Researcher: A histidine on the target, a carboxymuconolactone decarboxylase family protein from Bacteroidota, sits among methionines in the binding site, facing a tryptophan and an aspartate from a 91-residue minibinder.

The target sequence is: MNNNSLQTFVDEAPEVQKAYAEFIKSLIADKGLDNKTKQLIYIGMKMIADDERAVKMHVLMAKNTGATRDEVKTTVLLGLSVIGMKAVSKYLPLVLESFDEN

The binder starts as: NEDEEKEKIKKALEELKEKAQELQDEIIELASEDEENREEYEEMWVELFEIVIDIDWALEDIDDIDIEKAAVILAALFKDFIKTIIKLKKQ

Backbone model:
């Protein structure tokens, strides 16, 4: 018997799953903030969620939309007040290395 | 010219998104047929969902970045997709 919630979600609510993807696309397209600012905020949120792949990818995207090294650094440093020392022990070196590689 | 090359990159991103979504559909079927590997299939499905999201981010930014930067993003997303394909073939 399969009790995993993701398979159940897709099997029992496929149209909700598709609507969720379109909902996310509409959030990405929102014009309330410029693309650089949206990328920096997204980096902060994905750091809090502990999603390394997303943080690395969005550092690249933030840089491409004009974010400076200091702007990416400060975005991560703000995480000290939210997730404590993990912001600097894990995420600060990760984002600076990603920024510097490109 | 540069506009034509950027349109090729946009098209490649859209095609990659379509392939990622097609693979998500295939993974649902594989997971339903193979309970032993269900959790690994679900991880791959989530990885592809995140790749689709990141492609939408790239498409939102594409007109504001130059072609070299757009190509770098496409290559990074394609690499992530290929990593998921490799995981699938190991099942």
């Amino acid at each position: 018997m399969n009790n995993n919630s993701l398979q159940t979600f897709v099997d029992e609510a496929p149209e909700v799953q598709k609507a969720y993807a379109e909902f996310i696309k509409s959030l990405i397209a929102d014009k309330g903030l410029d693309n650089k600012t949206k990328q920096l905020i997204y980096i902060g949120m994905k750091m809090i969620a502990d999603d390394e792949r997303a943080v690395k990818m969005h550092v690249l995207m933030a840089k491409n939309t004009g974010a400076t090294r200091d702007e990416v650094k400060t975005t991560v440093l703000l995480g000290l007040s939210v997730i404590g020392m993990k912001a600097v022990s894990k995420y600060l070196p990760l984002v600076l290395e990603s920024f510097d590689e490109n | 010219n540069e506009d034509e090359e950027k349109e090729k990159i946009k098209k490649a991103l859209e095609e990659l998104k379509e392939k990622a979504q097609e693979l998500q559909d295939e993974i649902i079927e594989l997971a339903s047929e193979d309970e032993e590997n269900r959790e690994e299939y679900e991880e791959m499905w989530v990885e592809l969902f995140e790749i689709v999201i990141d492609i939408d981010w790239a498409l939102e930014d594409i007109d504001d970045i130059d072609i070299e930067k757009a190509a770098v993003i496409l290559a990074a997303l394609f690499k992530d997709f290929i990593k998921t394909i490799i995981k699938l073939k190991k099942q």

How do they meet?

Modeller: Mostly through the binder's second helix, flanked by its first and third. All structures and outcomes here are computer predictions, not measurements.

Researcher: What does swapping A31M+S32N on the binder do?

Modeller: Computed binding goes up, making this the running best. Neither position in the first helix had a steady contact. Now M31 packs against target N4 and L6, while N32 hydrogen-bonds to target N4 and Q7. Longer side chains apparently reach the target's N-terminal stretch.

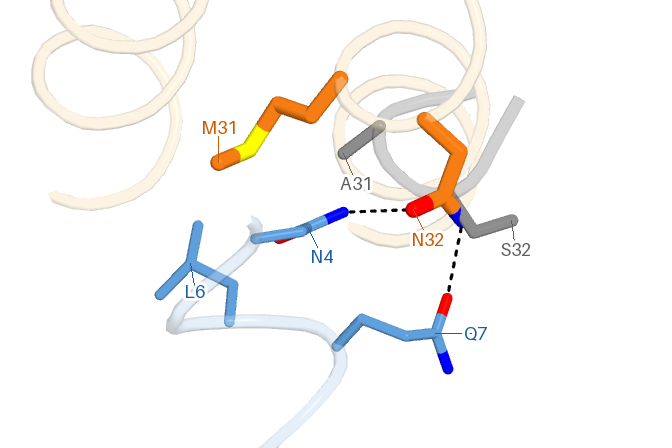
A31M and S32N by target N4, L6 and Q7, with old side chains gray, new ones orange and the target blue. Only one of the repeated predictions is pictured each time, with dashes for its possible hydrogen bonds; some don't hold up in repeat predictions, and the text doesn't count them.

Researcher: And E50L+D54T, in the second helix?

Modeller: That variant ranks lower. Both new residues find packing, but E50's salt bridge to target K46 disappears, as do D54's salt bridge to target R53 and hydrogen bond to target H58. Packing seems a poor substitute.

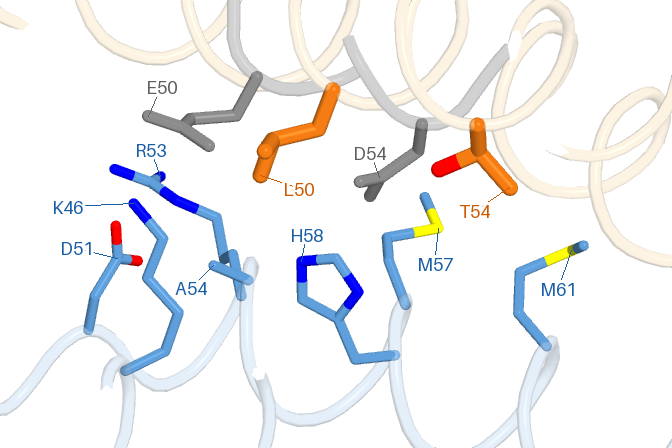
E50L and D54T with target K46, R53, M57 and H58.

Researcher: What about E50H+I51L+A76H?

Modeller: It is predicted to be deleterious. H76 adds contact with target L60, but H50 only grazes target K46, and L51 leaves target R53. Losing the salt bridge may contribute again.

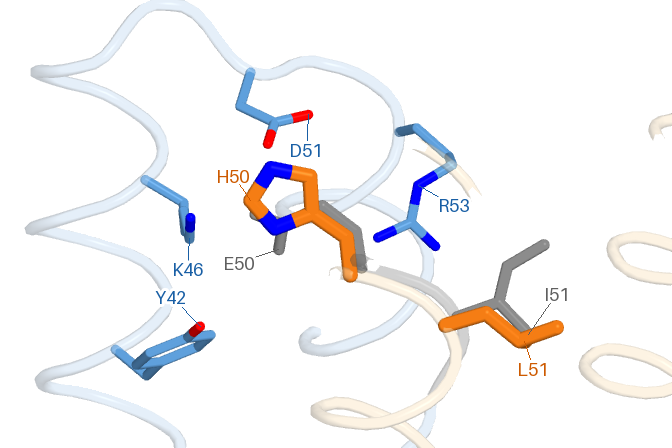
E50H and I51L near target K46, D51 and R53.

Researcher: How does I51F+E60I fare?

Modeller: It ranks about level, so the running best stands. F51 merely brushes target R53. I60 keeps the packing against target I28 and A29 without the salt bridge to target K31, suggesting that bridge is dispensable.

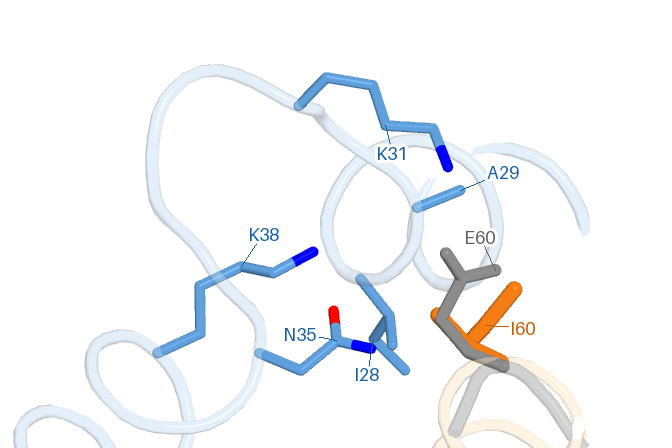
E60I beside target I28, A29 and K31.

Researcher: And E50Y+D54Q+K69H?

Modeller: Computed binding goes down sharply. No reliable placement emerges, so new contacts can't be read. The swaps remove the acids paired with target K46 and R53, plus the lysine against target N64.

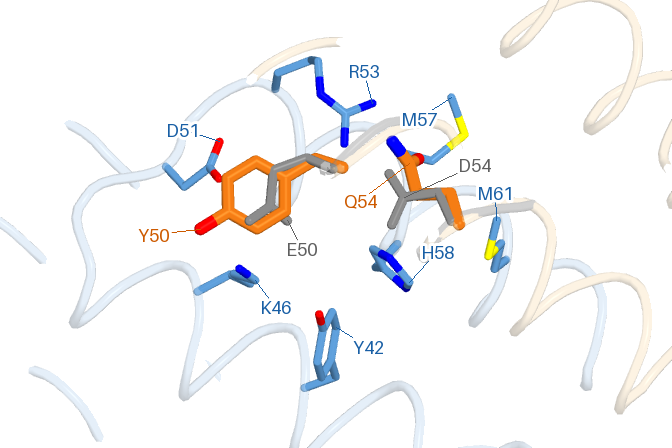
E50Y and D54Q, overlaid on the earlier design's pose, near target K46, R53 and H58.

Researcher: What happens with A58M+L77Q?

Modeller: It ranks far lower, with the binding arrangement uncertain. In the third helix, L77 lay against target M57, a greasy partner for glutamine. Methionine might also crowd the spot where A58 skimmed target M61.

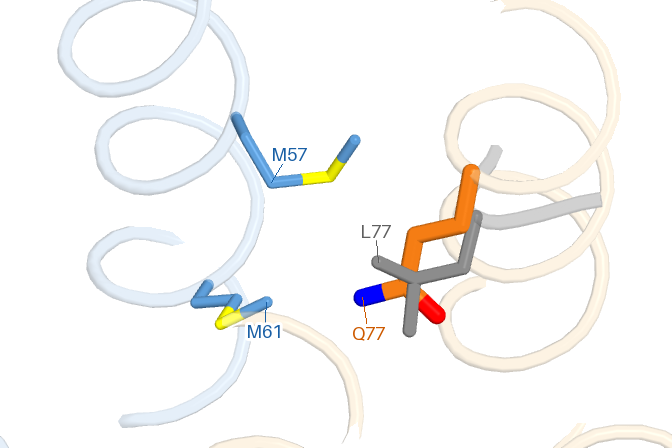
L77Q by target M57 and M61.

Researcher: And D54Y+A76I?

Modeller: This is expected to reduce affinity greatly, and the model cannot settle on a pose. Both original residues touched target M57, so added bulk or the lost charge could be responsible.

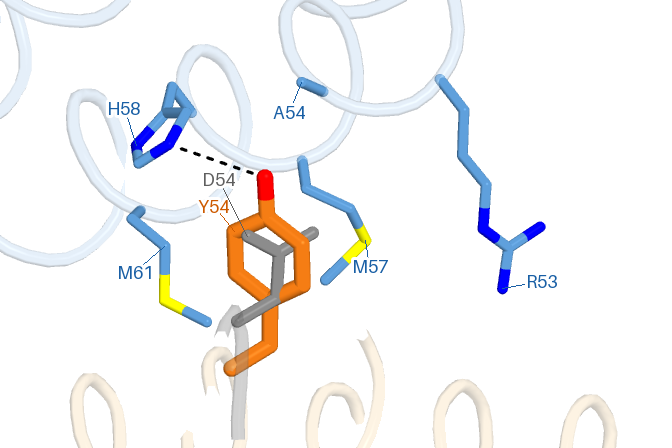
D54Y near target R53, M57 and H58.

Researcher: What about D56W+E60H?

Modeller: It is predicted to be beneficial and becomes the running best. D56 touched only target K25, whereas W56 spreads across target A21, I24 and K25. H60 still packs against target I28 and A29. Covering nonpolar surface plausibly helps, though the swaps aren't separated.

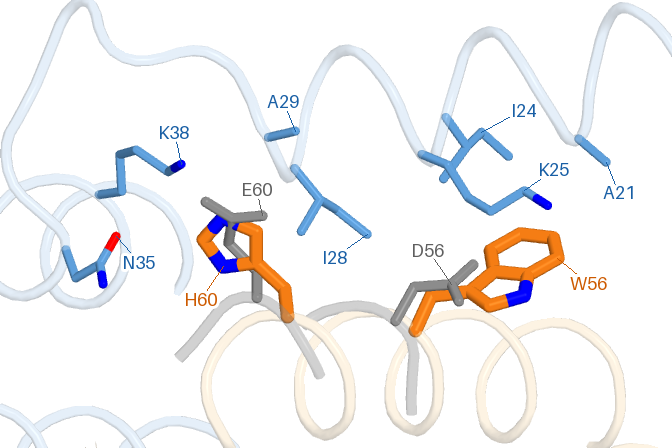
D56W and E60H along target A21, I24, K25, I28 and A29.

Researcher: How does N32Q+R38M+L77M compare?

Modeller: Computed binding goes down. Q32 keeps the hydrogen bond to target Q7 but loses target N4, and M38 cannot make arginine's bond to the backbone of target N3. M77 still meets target M57.

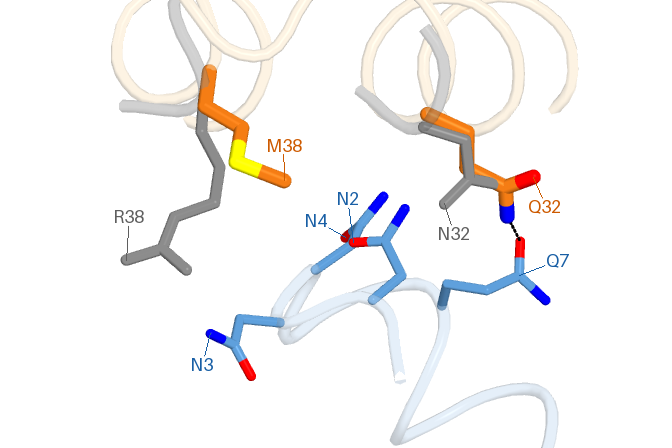
N32Q and R38M with target N3, N4 and Q7.

Researcher: And F49M+H60I?

Modeller: The variant ranks much lower. F49 spanned target Y20 and I24, while M49 reaches only the tyrosine. I60 packs as histidine did and featured in a neutral variant earlier, so losing the aromatic ring at 49 is the likelier cause.

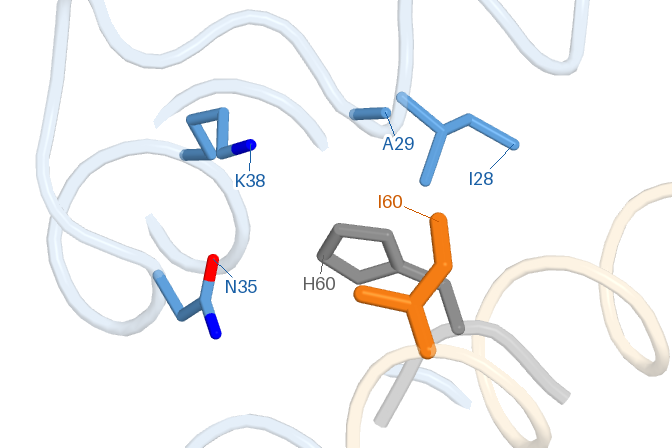
H60I next to target I28 and A29.

Researcher: What does R38M+D61L+K89A do?

Modeller: It is expected to enhance affinity and takes over as the running best. L61 trades a hydrogen bond to target Q39 for packing against target N35, M61 and T65. Binder H60 gains hydrogen bonds to target N35, K38 and the I28 backbone. M38 shifts to target N2 and N4, and position 89 stays clear. R38M also appeared in a losing variant, so leucine's fit beside methionine is a plausible, unisolated explanation.

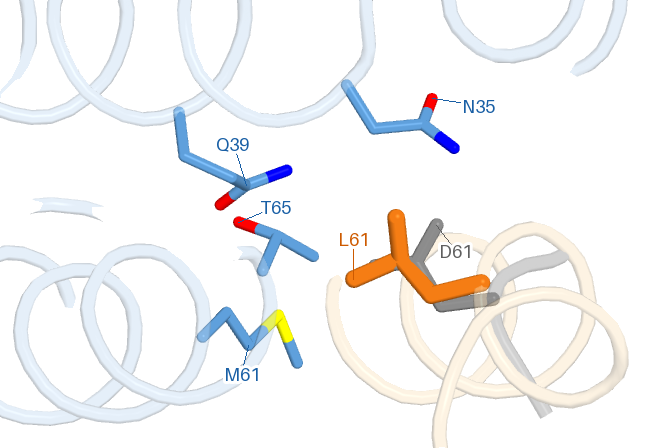
D61L among target N35, Q39, M61 and T65.

Researcher: And K11E+W57I+D80N?

Modeller: Computed binding goes down steeply. I57 retains target I28, Y42 and M61 but loses the tryptophan's reach to target K38 and H58. Binder positions 80 and 54 both lose their salt bridges to target R53. Position 11 has no steady contact.

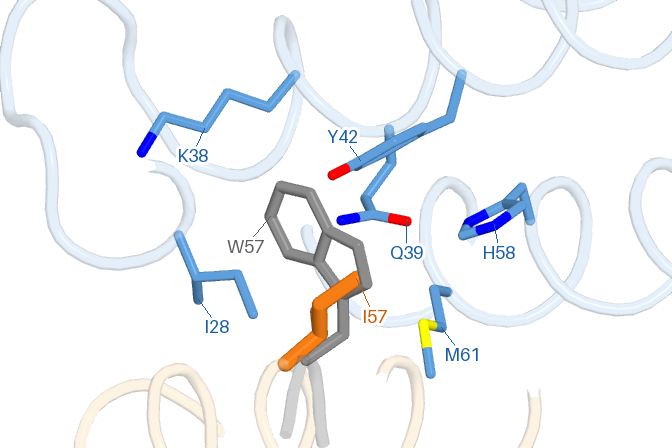
W57I facing target I28, K38, Y42, H58 and M61.

Researcher: What about W57I+I82T?

Modeller: This ranks lower. I57 misses the same target residues, and binder H60 loses its bonds to target N35 and K38. Position 82 is off the interface, which points toward the missing tryptophan, although threonine could affect the fold.

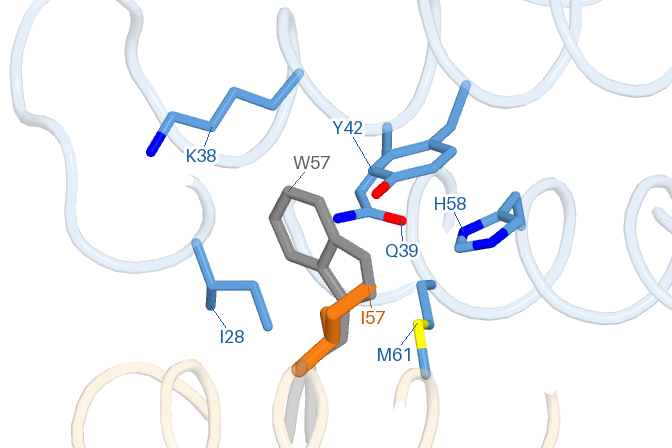
W57I with target K38, Y42 and H58.

Researcher: And I53L+D54Y?

Modeller: The pair is predicted to be deleterious. L53 still touches target I24, but binder F49 no longer does. Y54 packs broadly and keeps the hydrogen bond to target H58, yet cannot form a salt bridge with target R53. Binder E50 switches to that arginine, abandoning target K46.

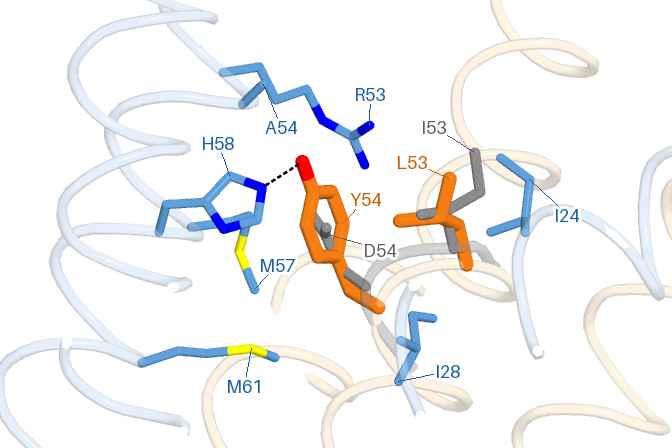
I53L and D54Y near target I24, R53, M57 and H58.

Researcher: How about E42V+L61F?

Modeller: It ranks far below the running best. V42 exchanges a hydrogen bond to target S5 for packing against target L6. F61 adds target Q39, but binder H60 loses target K38 and binder F49 loses target I24. The ring may be too bulky, or the serine bond may matter.

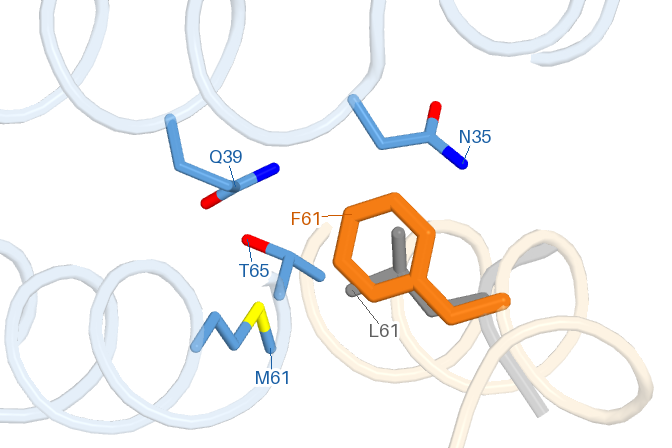
L61F by target N35, Q39, M61 and T65.

Researcher: And E42G+I53L?

Modeller: A large fall in affinity is expected. Glycine drops the bond to target S5 and tends to destabilize helices. L53 stays against target I24, while the same binder F49 and H60 contacts vanish again.

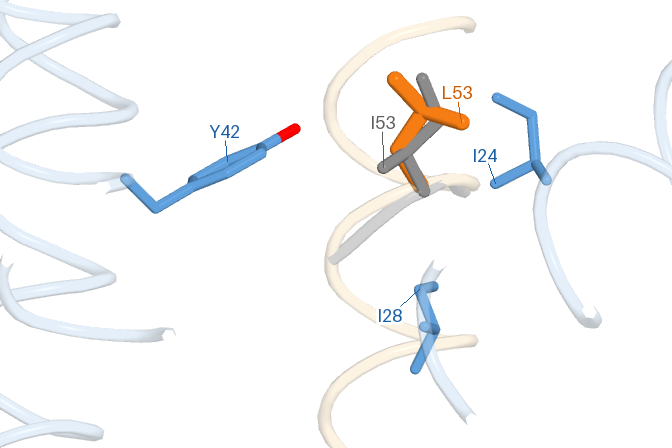
I53L beside target I24, I28 and Y42.

Researcher: What about E33I+E47I?

Modeller: It is predicted to be neutral and isn't kept. Position 33 has no steady contact, and 47 only grazes target R53 either way.

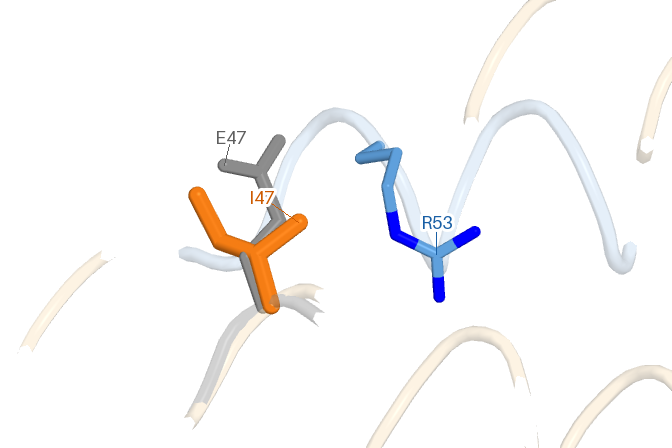
E47I near target R53.

Researcher: And I28K+I73Y?

Modeller: Computed binding goes down a long way. K28 gains a salt bridge to target D11 but loses target N4 and L6, while binder M31 and N32 also shed contacts there. Y73 keeps target L60 and M61 and adds target N64. A disturbed hold on the N-terminus may outweigh these gains.

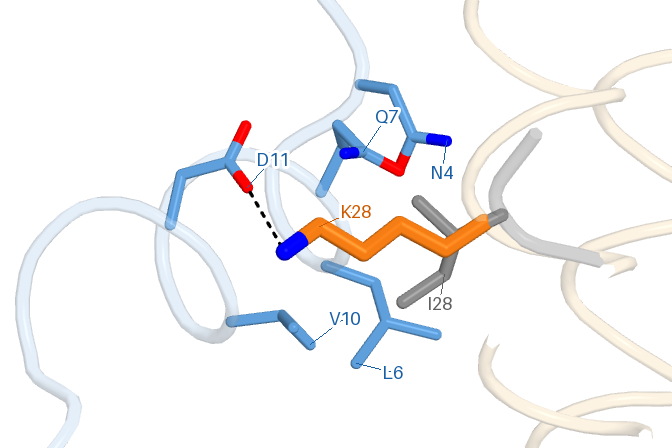
I28K with target N4, L6, Q7, V10 and D11.

Researcher: Which design comes out best overall?

Modeller: The one carrying A31M+S32N, D56W+E60H and R38M+D61L+K89A. It ranks far above the start, with a confidently predicted interface.

Its sequence is: NEDEEKEKIKKALEELKEKAQELQDEIIELMNEDEENMEEYEEMWVELFEIVIDIWWALHLIDDIDIEKAAVILAALFKDFIKTIIKLAKQ

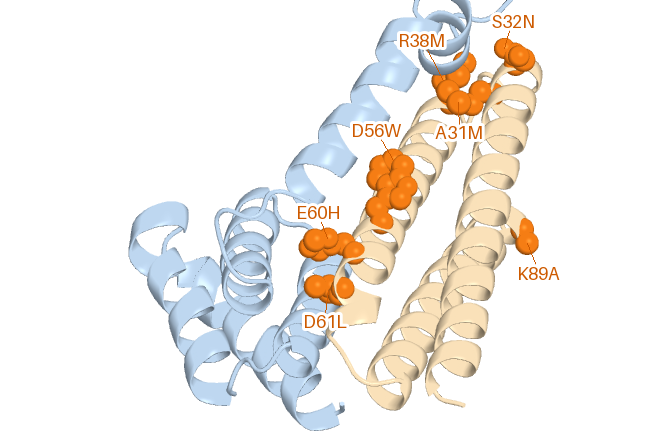
The final complex, with the target pale blue, the binder pale orange and changed side chains as orange spheres.

Researcher: What does this target want from a binder?

Modeller: Swaps came in groups, so individual roles are inferred. The predictions favor binder aromatics F49, W56 and W57, with I53, over the surface formed by target Y20, I24, I28 and Y42. Nonpolar binder L61, I73, A76 and L77 suit target M57, L60 and M61. Binder acids E50, D54 and D80 complement target K46 and R53, and binder H60 hydrogen-bonds to target N35 and K38. At the target's N-terminus, they favor packing from binder I28 and M31, with hydrogen bonds from binder N32 and E42. They disfavor shrinking the binder's aromatics at 49 and 57, removing those acids or E42, and trading established nonpolar packing for charged or polar side chains.